Our starting design was a 66-residue minibinder that laid its three strands against a largely helical patch of its target, a DUF2267 domain-containing protein from Halalkalicoccus. Every structure and outcome here was computed, and none came from an assay.

The target sequence: MDESEFYDRVESRAEFGSEDEVLSITHATLRTLSERISEGQARDMADGQPRPIAESLTHHHGNPAEFSREEFAARIAVDDDVDADLEERDERILAVLGTLADAVGEEFSDMRNQLPGEFEELFVEAETEREIEN

The starting binder: GSFRKFVRFKIKDGKKFYASTKPEITEEQAKELEEIFENNPLEELKEKLKEFEEKYGVKAKVVEVN

Folding the sequences together gives this model.
């Protein structure tokens, strides 16, 4: 999946007011995910991805921060700096995660399995919507 | 620096808010921020947070989560 296709798929899975909003939530989500997972897992998922995607996935260096699913959404919201309502933002986060799951494949499932149950449910939701072909 | 410390607020009607500050605040300042949120109605929070920002020389960002 090239960079342009990544953004097009994110845009097809949620409502956005502009391409700038697509880019913003995509990179805010990926950078925040990089903070929550190990460097090794981040590099495994980044392998073979377009440079801007890989750079955000590997943004964080050092030990993962241990924060909840709620704080995950809060960190994205602070970083995204786009005026979207709560429901729109949550749908956009799922759109990014679902697109990442499509792009990365098996490594996404490996990453999901190392996280606490509340994260697993979030990421399974993202993958399931992808499979239903809405 | 970047926004660093995330303080979770709780409101009676089930709405959840986080605050983050730039620069990072102390644990004592974070407790004060939590008390501001807990002791004031939602409609007064914007002004109370502005007072907190001025008192400690920080910028605060508040976001709602599910």
């Amino acid at each position: 999946m090239d960079e342009s296709e990544f953004y097009d798929r994110v845009e097809s899975r949620a409502e956005f007011g502009s391409e700038d909003e697509v880019l913003s939530i995509t990179h805010a989500t990926l950078r925040t995910l990089s903070e929550r997972i190990s460097e090794g897992q981040a590099r495994d998922m980044a392998d073979g991805q377009p440079r801007p995607i890989a750079e955000s996935l590997t943004h964080h260096h050092g030990n993962p921060a241990e924060f909840s699913r709620e704080e995950f959404a809060a960190r994205i919201a602070v970083d995204d700096d786009v005026d979207a309502d709560l429901e729109e933002r949550d749908e956009r986060i799922l759109a990014v995660l679902g697109t990442l799951a499509d792009a990365v494949g098996e490594e996404f499932s490996d990453m999901r399995n190392q996280l606490p149950g509340e994260f697993e449910e979030l990421f399974v939701e993202a993958e399931t919507e992808r499979e239903i072909e809405n | 620096g970047s926004f660093r410390k995330f303080v979770r607020f709780k409101i009676k009607d089930g709405k959840k808010f986080y605050a983050s500050t730039k620069p990072e605040i102390t644990e004592e300042q974070a407790k004060e921020l939590e008390e501001i949120f807990e002791n004031n109605p939602l409609e007064e929070l914007k002004e109370k947070l502005k007072e907190f920002e001025e008192k400690y020389g920080v910028k605060a960002k508040v976001v709602e989560v599910n």

In the middle of the interface, the binder's Phe6, Tyr18, Ser20, Val63 and Val65 covered a nonpolar surface formed by the target's Ala73, Ala74, Ala77 and Val78. Acidic residues flanked it: target Glu70 met the binder's Arg8, Lys16 and Tyr18, and target Asp81 met the binder's Lys61. At the binder's tail, Glu64 and Asn66 rested against target Leu86.

Each candidate carried mutations made in the best binder so far, which we'll call the template.

## Candidate 1: positions 6, 61 and 65

The binder with tyrosine in place of both Phe6 and Lys61, and arginine in place of Val65, was a far weaker predicted hit than the template. It could not be placed reliably, so we had only the old contacts to go on. Tyrosine could not reproduce Lys61's salt bridge to target Asp81, and arginine put a long, charged chain where valine had touched two target alanines. Either might have hurt, as might the hydroxyl added at position 6.

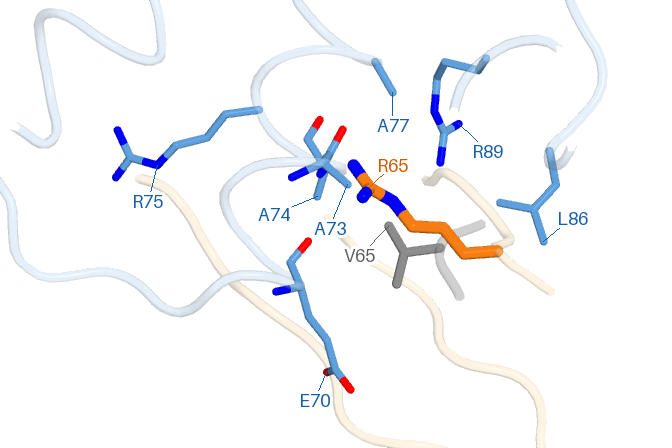
Arginine in place of Val65, overlaid on the template's pose near target Ala73 and Ala74, with the old side chain gray, the new one orange and target residues blue. The close-ups each come from a single predicted structure, whose polar contacts are dashed; only those that persist from model to model count as bonds in the text.

## Candidate 2: positions 6, 8 and 63

The thing to know about leucine in place of Phe6, methionine in place of Arg8 and tyrosine in place of Val63 is that together they greatly weakened the modelled interaction. No dependable pose emerged. The mutations shrank a side chain lying along the target helix, removed a charge paired with target Glu70, and set a large ring where valine had fitted. We couldn't separate their effects.

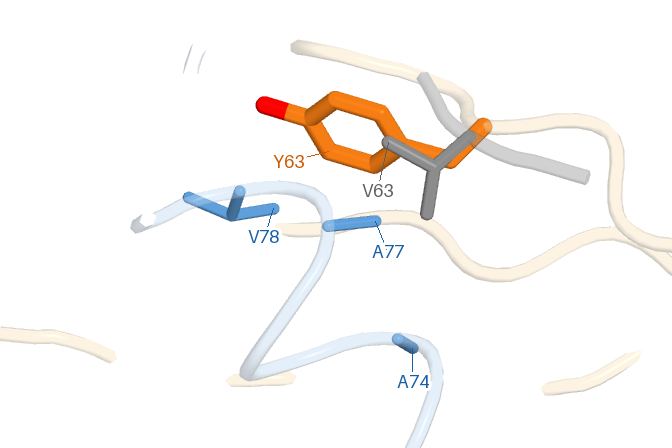
Tyrosine in place of Val63, overlaid on the template's pose beside target Ala74, Ala77 and Val78.

## Candidate 3: positions 18, 63 and 64

Next came isoleucine in place of Tyr18, threonine in place of Val63 and valine in place of Glu64, and the predicted consequence for complex formation was a loss. The binder's placement was uncertain. Tyr18 had lain across target Glu70, Glu71 and Ala74 and hydrogen-bonded to the first. Isoleucine offered neither ring nor hydroxyl, though the other mutations may also have contributed.

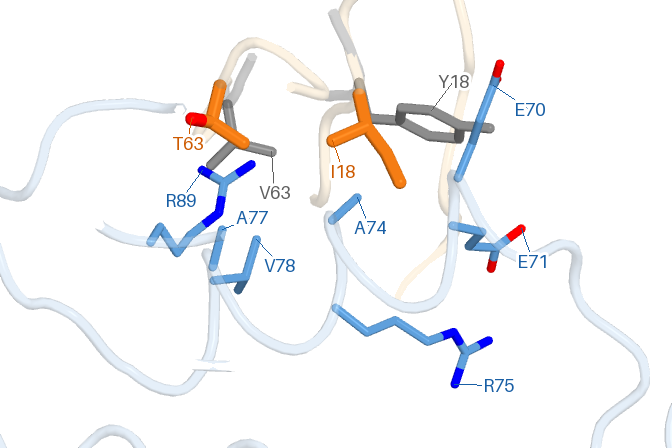
Isoleucine in place of Tyr18 and threonine in place of Val63, overlaid on the template's pose near target Glu70, Ala74 and Val78.

## Candidate 4: positions 63, 64 and 65

When introduced together, leucine in place of Val63, isoleucine in place of Glu64 and aspartate in place of Val65 severely impaired predicted binding. The complex had no trustworthy arrangement. Both valines had faced target alanines, so leucine may have crowded that surface, while aspartate would have brought a charge onto it, close to the target's acidic Glu70.

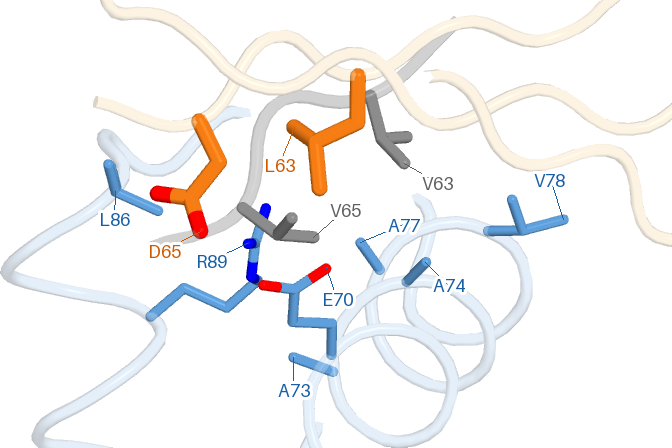
Leucine in place of Val63 and aspartate in place of Val65, overlaid on the template's pose near target Ala73, Ala74 and Ala77.

## Candidate 5: position 63

The variant with only threonine in place of Val63 was expected to bind far worse. Valine had nestled against target Ala74, Ala77 and Val78; with threonine, no clear pose remained. The two side chains are nearly the same size, so the likely cost was putting a hydroxyl on a nonpolar surface. The contacts didn't explain why candidate 3, which included this mutation, suffered less.

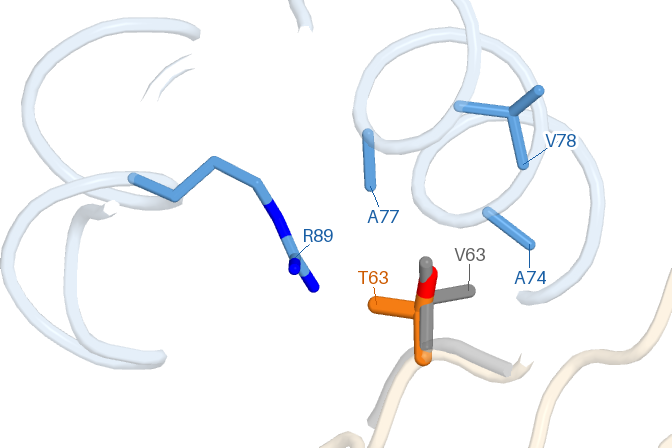
Threonine in place of Val63, overlaid on the template's pose against target Ala74, Ala77 and Val78.

## Candidate 6: positions 6, 8 and 63

The binder with tyrosine in place of Phe6, alanine in place of Arg8 and phenylalanine in place of Val63 was a much weaker computed hit than the template. Its position on the target was unresolved. As in candidate 2, an aromatic ring at position 63 came with the removal of a partner for target Glu70 and a change at position 6, so no single mutation could be blamed.

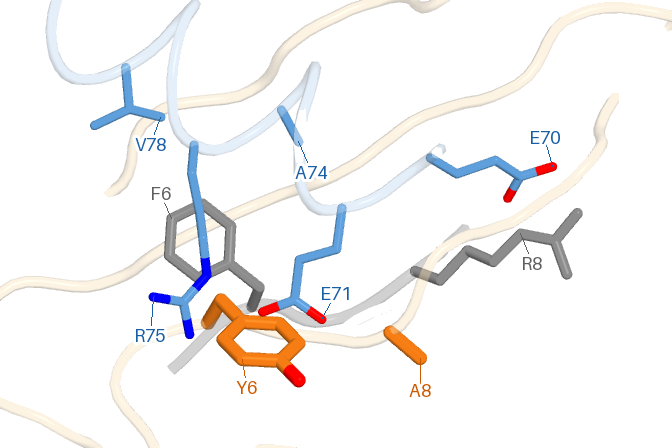
Tyrosine in place of Phe6 and alanine in place of Arg8, overlaid on the template's pose near target Glu70, Glu71 and Arg75.

## Candidate 7: position 64

What mattered about valine in place of Glu64, on its own, was that it weakened the predicted interaction. Glutamate had leaned on target Leu86 while its backbone hydrogen-bonded to target Arg89, and the variant gave no reliable pose for comparison. Valine has the same backbone groups, so the loss may have reflected its shorter, branched shape or its lack of charge.

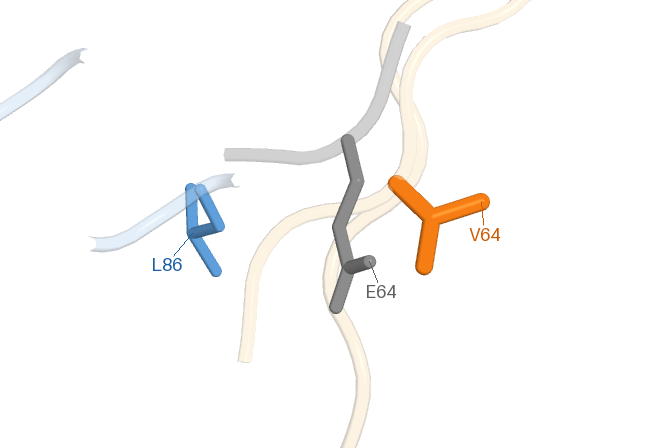
Valine in place of Glu64, overlaid on the template's pose beside target Leu86.

## Candidate 8: position 9

For lysine in place of Phe9, the computed effect on complex formation was a gain. Phenylalanine had made no lasting contact with the target, whereas lysine formed a salt bridge with target Glu70.

The whole binder also shifted. Its Lys5 now touched target Arg75, its Val7 met target Glu71, and its Lys22 came near the like charge of target Arg31. Meanwhile its Phe6 left target Arg75 and Val78, and its Val63 left that valine too. The new charge pair plausibly favored this seating. This candidate became the template.

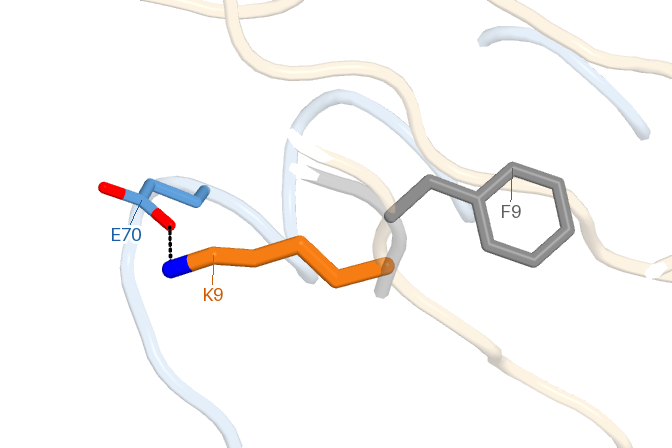
Lysine in place of Phe9, with target Glu70.

## Candidate 9: position 20

Introduced into the new template, methionine in place of Ser20 impaired modelled binding. Serine had hydrogen-bonded to the backbone of target Ala74 and touched target Val78. Methionine spread across both and target Arg75, but gave up the hydrogen bond. Although the binder's Lys46 gained a salt bridge with target Asp83, its Lys5, Lys59 and Lys61 lost packing contacts. Perhaps the longer side chain propped the surfaces apart.

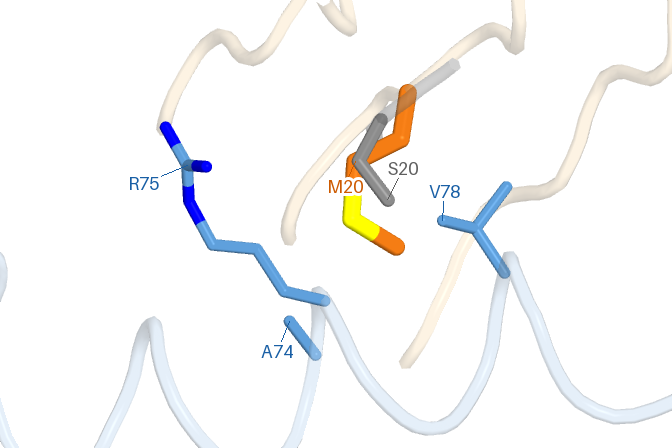
Methionine in place of Ser20, with target Ala74, Arg75 and Val78.

## Candidate 10: position 65

The variant with phenylalanine in place of Val65 was predicted to bind much worse. In this template, valine sat against target Glu70. The variant could not be positioned with confidence, but a reasonable inference was that the ring needed more room than the target helix allowed.

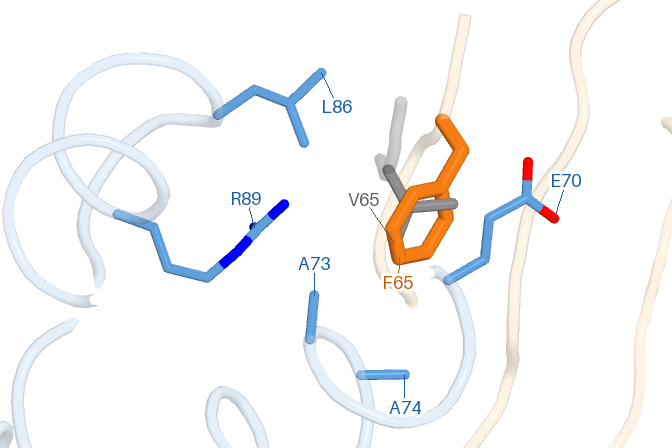
Phenylalanine in place of Val65, near target Glu70, Ala73 and Ala74.

## Candidate 11: position 63

The binder with leucine in place of Val63 was a far weaker predicted hit than the template. Valine had fitted against target Ala74 and Ala77, and leucine left the pose undetermined. Recall that threonine had kept the size and changed the polarity. Leucine stayed nonpolar and changed the size and branching, so this spot appeared sensitive to both chemistry and shape.

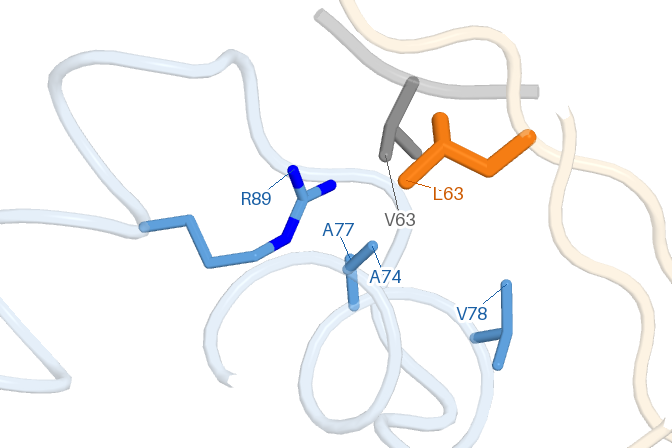
Leucine in place of Val63, near target Ala74, Ala77 and Val78.

## Candidate 12: position 64

The thing to know about leucine in place of Glu64 is that it sharply weakened the computed interaction. You might expect leucine to suit a site touching target Leu86, yet no convincing pose emerged. Taken with the valine result, this suggested that glutamate's polarity or unbranched reach mattered here, near target Arg89.

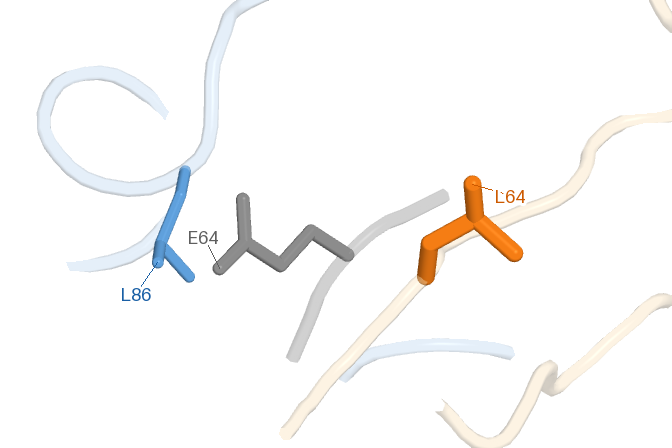
Leucine in place of Glu64, overlaid on the template's pose beside target Leu86.

## Candidate 13: positions 5, 7 and 9

With tryptophan in place of Lys5, asparagine in place of Val7 and histidine in place of Lys9, the predicted consequence for complex formation was a large loss. Tryptophan dropped the contact with target Arg75, asparagine only grazed target Glu71, and histidine made a hydrogen bond to target Glu70 where there had been a salt bridge. The binder's Tyr18 and Lys59 also lost hydrogen bonds, so the damage seemed to spread beyond the mutated stretch.

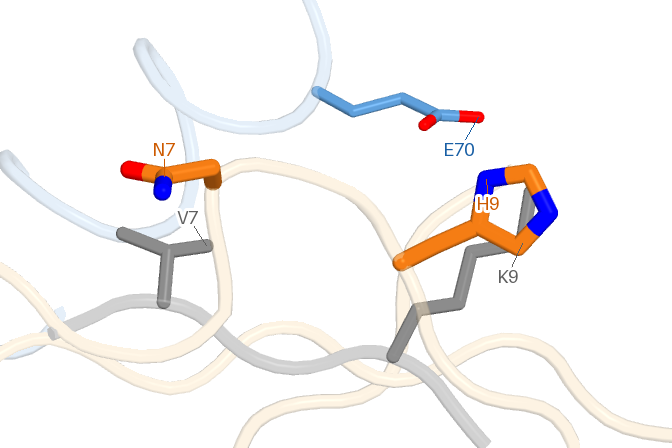
Asparagine in place of Val7 and histidine in place of Lys9 near target Glu70, with the template overlaid on the new pose.

## Candidate 14: position 21

When introduced into this binder, histidine in place of Thr21 had essentially no effect on predicted binding. Both side chains merely brushed target Val78, which probably explained the tolerance, although the binder's Ser20, Lys59 and Lys61 lost some packing. The mutation was not carried forward.

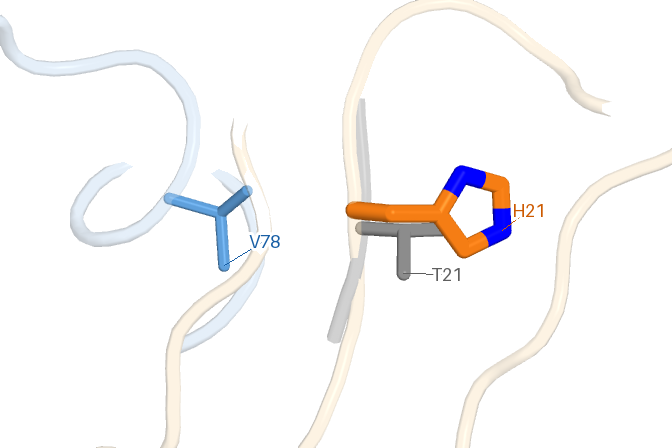
Histidine in place of Thr21, with target Val78.

## Candidate 15: positions 9, 18 and 65

The variant with leucine in place of Lys9, asparagine in place of Tyr18 and tryptophan in place of Val65 was expected to bind far worse. All the replaced residues had touched target Glu70. With no credible pose to inspect, we could only suspect some mixture of lost charge pairing, lost aromatic packing and crowding.

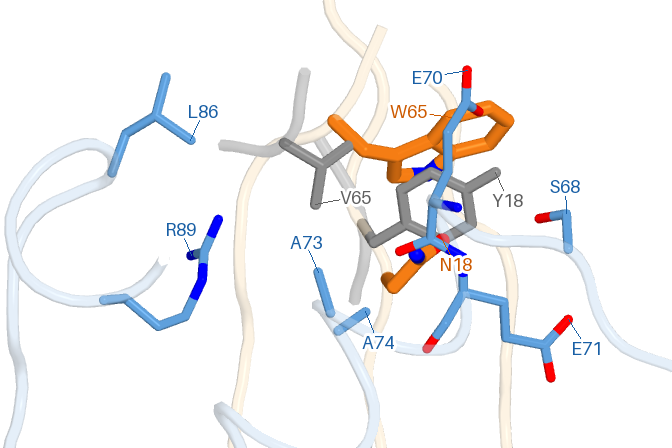
Tryptophan in place of Val65 and asparagine in place of Tyr18, overlaid on the template's pose near target Glu70, Glu71 and Ala74.

## Candidate 16: positions 5, 37 and 66

The binder with glutamate in place of Lys5, tryptophan in place of Phe37 and glutamine in place of Asn66 was a stronger predicted hit than the template. Lysine had rested against target Arg75, positive beside positive, and glutamate turned that contact into a salt bridge. Position 37, in the binder's helix, had no persistent target contact before or after. Glutamine stayed against target Leu86 but lacked asparagine's hydrogen bond to target Asp90.

Elsewhere, the binder's Lys22 left target Arg31 and switched its salt bridge from target Asp79 to target Glu35, and the binder's Ser20 lost its packing against target Val78. The charge reversal was an appealing explanation, but it was never tested alone. All three mutations were kept.

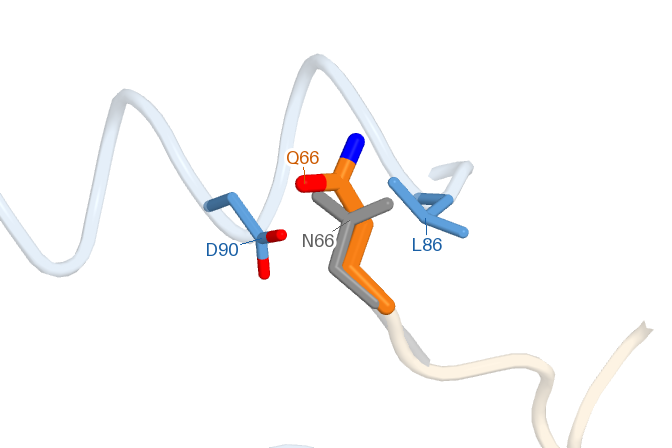
Glutamine in place of Asn66, with target Leu86 and Asp90.

## What the predictions favored

Candidate 16 was the best design overall, with far better predicted binding than the start. It carried Glu5, Lys9, Trp37 and Gln66.

Its sequence: GSFREFVRKKIKDGKKFYASTKPEITEEQAKELEEIWENNPLEELKEKLKEFEEKYGVKAKVVEVQ

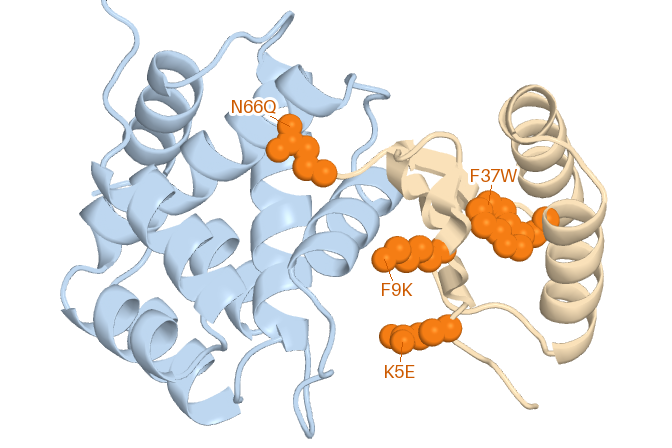
The final complex, with the target pale blue, the binder pale orange and side chains that differ from the start as orange spheres.

So what did this target want? Against its alanine-rich helix, the predictions favored compact, nonpolar side chains, namely the binder's Val63 and Val65. Beside them, the binder's Tyr18 supplied a ring for packing and a hydrogen bond to target Glu70. Small serine was preferred to methionine at binder position 20, and glutamate to valine or leucine at position 64.

Around that center, they favored complementary charges. The binder's Lys9 and Lys16 paired with target Glu70, and its Lys22, Lys59 and Lys61 with target Glu35, Asp81 and Asp83, respectively. Opposite the target's positive Arg75, the best design carried the negative Glu5.

The predictions argued against extra bulk at binder positions 20, 63 and 65, a polar group at 63, a hydrophobic replacement at 64, and combinations of mutations that stripped target Glu70 of its partners.